# Tuning a minibinder against a protein tyrosine phosphatase

A methionine near the end of this protein tyrosine phosphatase sits among leucines, forming a greasy patch beside arginine-rich loops. Our 90-residue helical minibinder starts out modelled across both. All structures and outcomes here are computed, and none has been checked by experiment.

Target: MTTPPPPPSQPSPSSPSSSPPPLPPPPPPPRSLPAQSLPQPLRTRGMSQLTSSLYIGNAVAANNRYLLATNHITTVINISVETINTFIENIQYVKVPVSDSPSARIGDFFDAVADYIHGVELRQGRTLVHCHAGISRSSTVCMAFLMKYHSLSLLDAHTWTRACRPVIRPNNGFWEQLILYEFKLFARNTVRMIDSPLGRIPDVYQKEYQLMLSL

Starting binder: MRLSEEQREILRVIVLEFLEFAEEEAAETGDDSDYESSNELFIEMLEALENGEGISDEELEEAAEIFDSSKSPHRILRRLFRAFFRRIRR

In silico complex, binder last:
């Protein structure tokens, strides 16, 4: 009997480096009913709603007991090294220690964090994903989740996330990792990196940069 | 002050580039204290731009001081903000 052929190449977080750190087990389902009848999600300075069960925000929002309670947050995922959570009773906390550096390997956590968010949703919980400012690290991870579990292209995940939280801007190294992740999931890309006087940027920003540089 | 759609988009990009620089520097040093007030201003400006609101002359002058400071991220970005500021102040 011949050895089986190698499985098809699947993009994997283990190929480039060691496996991502383990995440704690998901919390039990919340006992309260979700408040799905509320009107549109209102923007607060530090927190934005991306889906019925997913929120993105900054460290200030993540430490705001009132915002967490009124949005029925049951899980907080902290995508940072430097920010500290004030732990609130009955909320599950997960820390993913990633700096906001283009060289930080945030892509190693895409599958694990996306699966965690999905698991919380299946148990009828709600997740806040945050970093320090809610601009780069949290948006990157949330866009990866939207690609994996909502089947959005990278372009559509960015368009959706920016419409919900206009301040988001993944750093350019995170864009490179998101592009690789899109190819892993869908075997195609909707975003590419291009050259600019301020460095390589994703082409989704090309028009904006051209306007700025026309000054 | 009311900005045209083109002016809003230019200001948005300039401000987001500053915020990305500040976030990267805070991540490298482990301390964001140098940028807390500038980040607060710029996030408020981004929210106002998204909501179709004007930007006050005081906010624009405060932004200009931040971009002229020794902590400005890039000469190109400083020059671009100066050119933008000059253009809207006619």
């Amino acid at each position: 009997m011949t050895t089986p052929p190698p499985p098809p190449s699947q993009p994997s977080p283990s190929s480039p480096s060691s496996s991502p750190p383990p995440l704690p087990p998901p919390p039990p389902p919340p006992r309260s009913l979700p408040a799905q009848s509320l009107p549109q999600p209102l923007r607060t300075r530090g927190m934005s709603q991306l889906t019925s069960s997913l929120y993105i925000g900054n460290a200030v929002a993540a430490n705001n007991r009132y915002l967490l309670a009124t949005n029925h947050i049951t899980t907080v995922i902290n995508i940072s090294v430097e920010t500290i959570n004030t732990f609130i009773e009955n909320i599950q906390y997960v820390k993913v220690p990633v700096s906001d550096s283009p060289s930080a390997r945030i892509g190693d956590f895409f599958d694990a964090v996306a699966d965690y968010i999905h698991g919380v949703e299946l148990r009828q919980g709600r997740t806040l994903v945050h970093c320090h400012a809610g601009i780069s690290r949290s948006s990157t991870v949330c866009m990866a989740f939207l690609m994996k579990y909502h089947s959005l292209s990278l372009l559509d995940a960015h368009t959706w996330t920016r419409a919900c939280r206009p301040v988001i801007r993944p750093n350019n190294g995170f864009w490179e990792q998101l592009i690789l992740y899109e190819f892993k999931l869908f075997a195609r890309n909707t975003v590419r990196m291009i050259d600019s006087p301020l460095g390589r940027i994703p082409d989704v920003y090309q028009k904006e940069y051209q306007l700025m540089l026309s000054l | 002050m009311r900005l045209s759609e083109e002016q809003r988009e230019i200001l948005r990009v300039i401000v987001l580039e500053f915020l990305e620089f500040a976030e990267e520097e805070a991540a490298e040093t482990g301390d964001d204290s140098d940028y807390e007030s500038s980040n607060e201003l710029f996030i408020e400006m981004l929210e106002a731009l998204e909501n179709g609101e004007g930007i006050s002359d005081e906010e624009l002058e405060e932004a200009a001081e931040i971009f002229d400071s020794s902590k400005s991220p890039h000469r190109i970005l400083r020059r671009l903000f100066r050119a933008f500021f000059r253009r809207i102040r006619r």

Each mutant is made from, and compared with, the best binder so far, called the working design.

1. What does I10L do? Ile10, in the binder's first helix, nestles against target Leu211, Met212 and Leu215. Prediction: the mutant badly underperforms in silico. The model finds no reliable placement, suggesting that this spot needs isoleucine's shape as well as its greasiness.

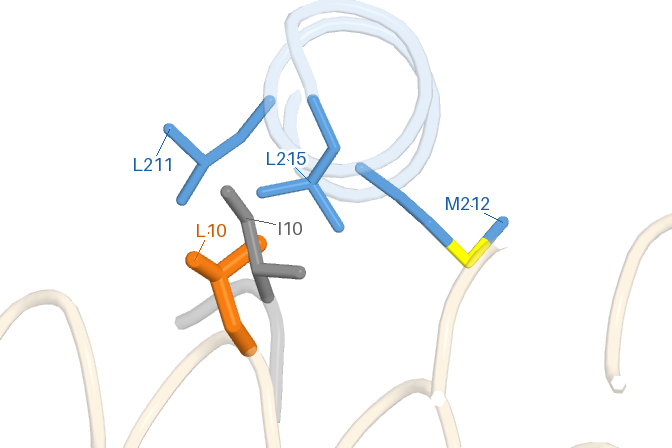
I10L beside target Leu211, Met212 and Leu215, with the old side chain gray, the new one orange and target residues blue. Each close-up shows one of several predicted models, with close polar atoms joined by dashes; the text counts only contacts that most of the models share.

2. How about the same swap one turn along, I14L? Binder Ile14 rests on target Met212. Prediction: it outperforms in silico and becomes the working design. Leucine keeps that contact, while binder Glu9 loses its salt bridge to target Arg162. The contacts don't explain the gain, though leucine generally suits helices better.

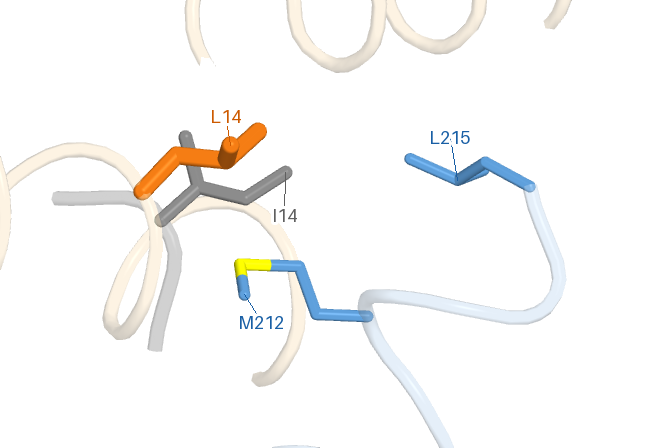
I14L with target Met212 and Leu215.

3. What comes of pairing E6L with L80Y? Binder Glu6 leans on target Leu211, and Leu80, in the binder's fourth helix, meets target Met212, Leu213 and Leu215. Prediction: by the model, binding is far less likely. No dependable pose emerges, and this mutant alone cannot say which swap is responsible.

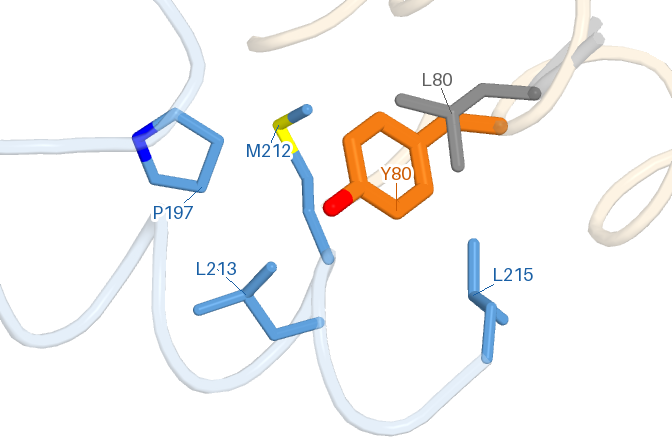
L80Y with target Pro197, Met212, Leu213 and Leu215.

4. What does a hydroxyl do in F84Y? Binder Phe84 only grazes target Leu215. Prediction: the swap is expected to diminish binding sharply, and the model cannot place the binder with confidence. Phenylalanine may support the binder's own core, where a polar group would be costly.

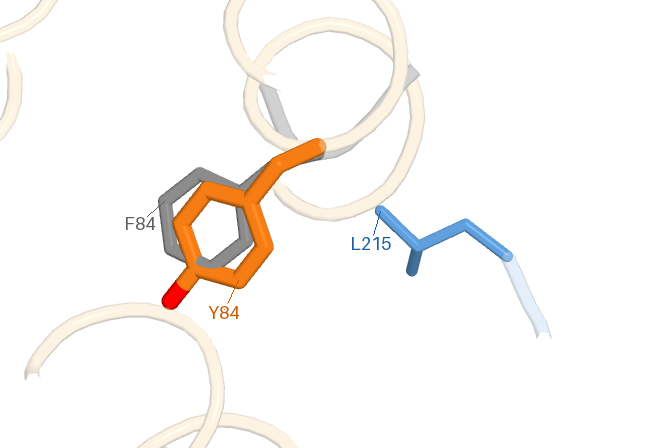
F84Y with target Leu215.

5. And L80Y by itself? Binder Leu80 lies against target Met212, Leu213 and Leu215. Prediction: this swap is expected to boost binding, and it joins the working design. Tyrosine keeps the same partners, and its broad ring may cover them more fully. That makes E6L, alone or in combination, the likely trouble in mutant 3.

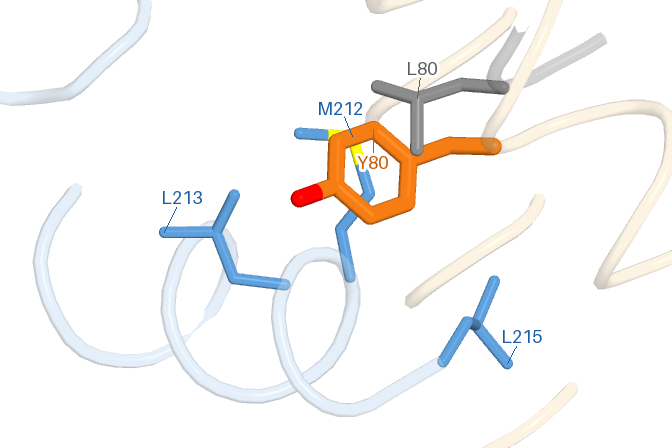
L80Y with target Met212, Leu213 and Leu215.

6. How do E17W and I76L fare together? Binder Glu17 forms a salt bridge with target Arg169 and a hydrogen bond with Tyr209, while binder Ile76 touches target Leu198. Prediction: the pair heavily underperforms in silico. The binder shifts, with Trp17 meeting target Leu198 and Met212, and Leu76 meeting Pro197 and Leu198. Greasy contacts may be poor compensation for Glu17's polar ones, but neither swap is tested alone.

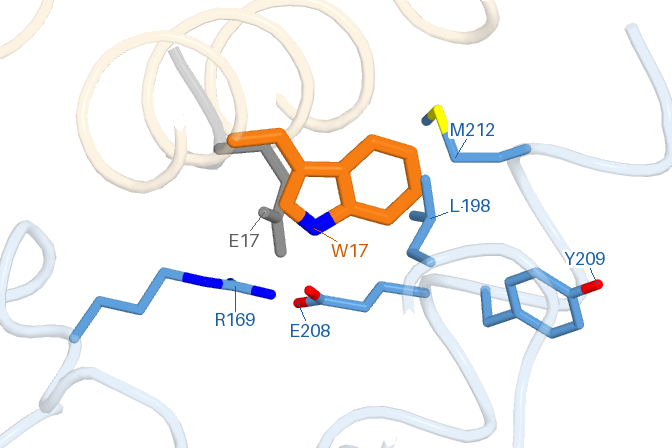
E17W with target Arg169, Leu198, Glu208, Tyr209 and Met212.

7. What happens with R12P and E47R? Binder Arg12 makes a salt bridge to target Glu208, close to Arg162. Glu47, in the binder's second helix, skims target Arg43, Thr44 and Arg45. Prediction: the model rates binding much less likely. The pose moves, and neither new residue holds a lasting contact. Proline could kink the first helix, and arginine could be repelled by the target's own.

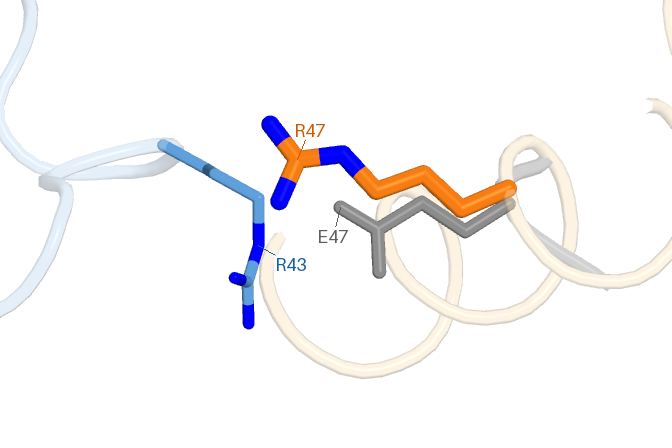
E47R with target Arg43, the old binder overlaid on the new pose.

8. What does a larger side chain do in L14W? Binder Leu14 sits against target Met212. Prediction: a steep drop in modelled binding. Tryptophan still reaches Met212, but binder Ile76 loses touch with target Leu198. The bulky ring may crowd a space that accommodates isoleucine or leucine.

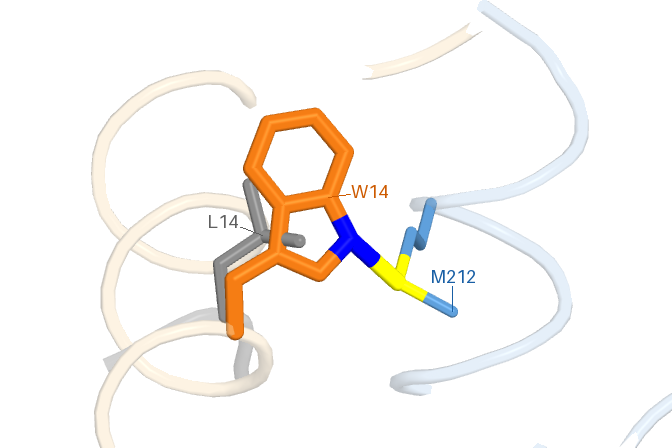
L14W with target Met212.

9. What about R12L? This removes the positive charge that binder Arg12 offers target Glu208, and holds near Arg162. Prediction: in silico, the mutant underperforms by a wide margin. Leucine merely brushes Arg162, and the salt bridge is gone. Both replacements at this position lose that bridge, which hints that a long, basic side chain matters.

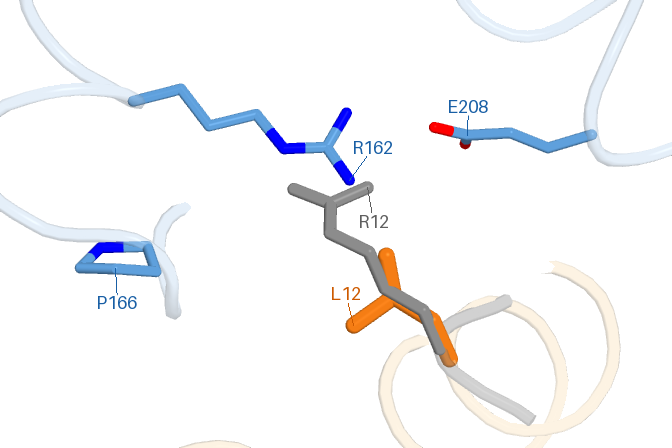
R12L with target Arg162, Pro166 and Glu208.

10. How does R87W play out? Binder Arg87 lies along target Leu215, the chain's last residue. Prediction: the swap is expected to diminish binding. Tryptophan keeps that contact, but binder Tyr80 loses its own with Leu215, so the new ring may interfere with existing packing.

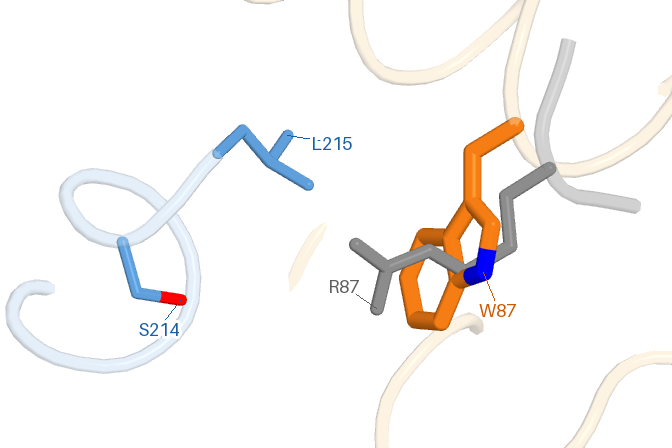
R87W with target Ser214 and Leu215.

11. What does a smaller, polar ring do in F84H? Binder Phe84 makes only glancing contact with target Leu215. Prediction: this mutant is far less likely to bind, by the model. Histidine hydrogen-bonds to the backbone of target Met212 and Ser214, but the pose shifts and binder Ile10 leaves Leu215. As with tyrosine, polarity seems unwelcome here.

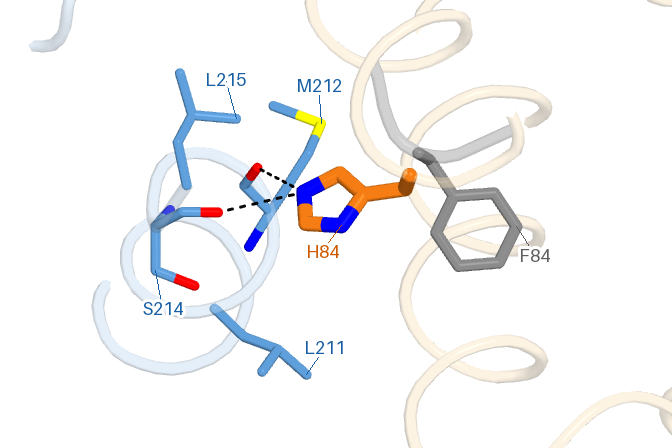
F84H with target Leu211, Met212, Ser214 and Leu215.

12. What follows from E24F with A27G? Binder Glu24 and Ala27 both touch target Asp100. Prediction: modelled binding is about level, so the working design stays. Phe24 lies against target Ser101 and Pro102 and makes a backbone hydrogen bond with Asp100, while Gly27 hardly reaches Glu82. This edge may be tolerant, or the effects may cancel.

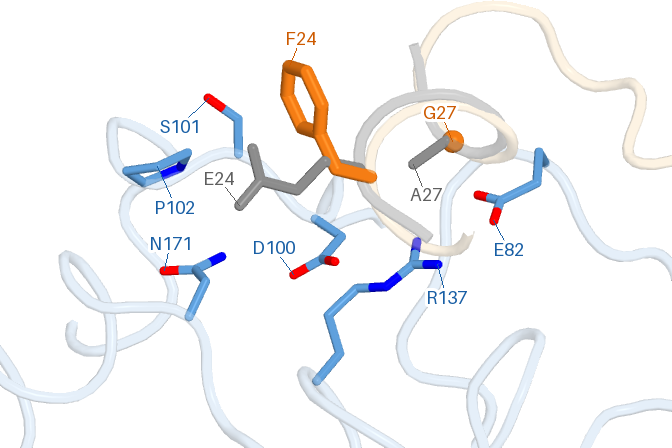
E24F and A27G with target Glu82, Asp100, Ser101, Pro102, Arg137 and Asn171.

13. And E23I? Binder Glu23 sits near the target's acidic Glu82 and Asp100, forms a salt bridge with Arg137, and hydrogen-bonds to His132 and the Ala133 backbone. Prediction: it underperforms in silico. Isoleucine retains only the Asp100 contact. Losing the polar network probably costs more than relieving the repulsion gains.

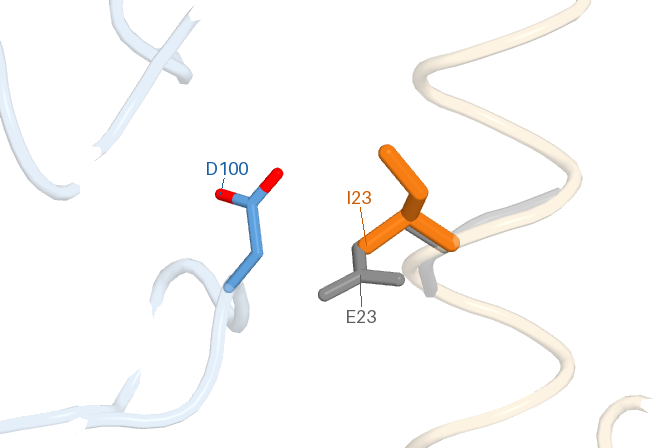
E23I with target Asp100, the old binder overlaid on the new pose.

14. What do L16Y and E50A do together? Binder Leu16 contacts target Val167 and Arg169, and binder Glu50 contacts target Pro166. Prediction: the pair outperforms in silico and is carried forward. The binder settles differently, and its Glu17 loses the salt bridge to target Arg169. Tyr16 lies against Arg169 and Asn171, hydrogen-bonding to the latter's backbone, while Ala50 fits against Pro166 and Val167. Either the added bond or a closer approach by alanine could be responsible.

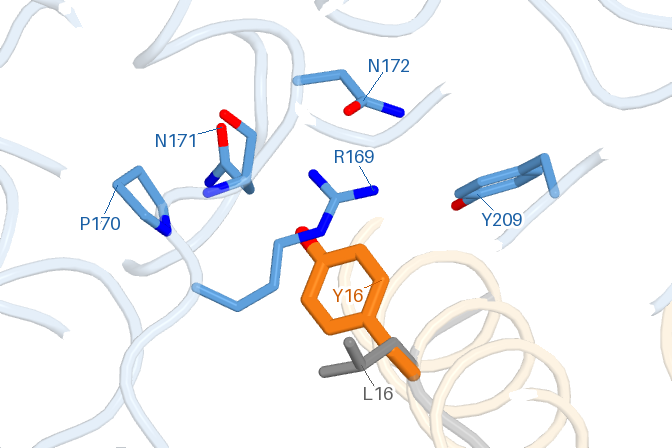
L16Y with target Arg169, Pro170, Asn171, Asn172 and Tyr209, the old binder overlaid on the new pose.

15. What does an extra carbon do in V13L? Binder Val13 touches target Glu208, Tyr209 and Met212. Prediction: binding is about as likely as before, by the model, and the swap is not kept. Leucine meets the same residues, so either side chain seems to fit.

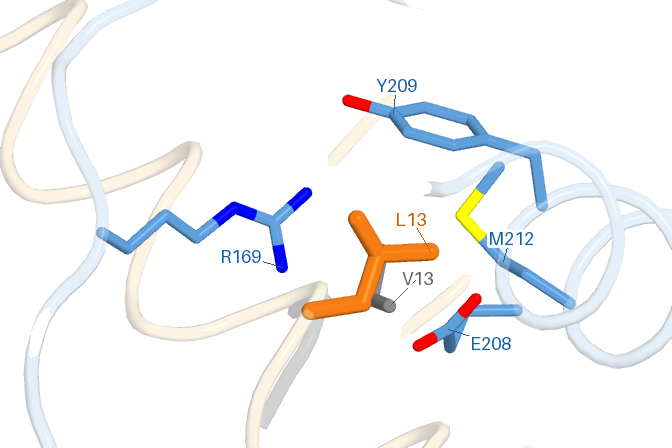
V13L with target Arg169, Glu208, Tyr209 and Met212.

The best design is mutant 14, carrying I14L, L16Y, E50A and L80Y. It has a confidently modelled interface and far outperforms the starting binder in silico.

Final binder: MRLSEEQREILRVLVYEFLEFAEEEAAETGDDSDYESSNELFIEMLEALANGEGISDEELEEAAEIFDSSKSPHRILRRYFRAFFRRIRR

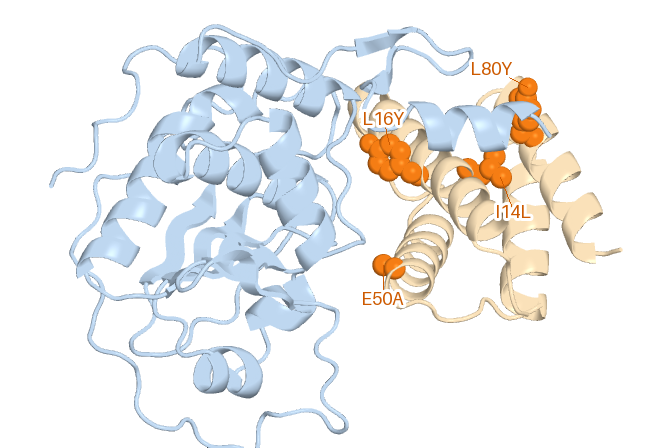
The final complex, with the target pale blue, the binder pale orange and side chains that differ from the start as orange spheres.

So what does this target want? The predictions favor well-fitted hydrophobic cover for its Leu211, Met212, Leu213 and Leu215. On the binder, that means isoleucine at 10, valine or leucine at 13, leucine at 14 and tyrosine at 80, with phenylalanine kept at 84. Toward the target's loops, they favor tyrosine at binder position 16 and alanine at 50, supported only as a pair.

They also favor keeping binder Arg12 and Glu23, although the final pose no longer shows their earlier salt bridges. The case for binder Glu6 and for Glu17, which hydrogen-bonds to target Tyr209, rests on double mutants. Binder swaps to avoid, by the model, are leucine at 10, tryptophan at 14 or 87, polar rings at 84, and greasy replacements at 12 or 23.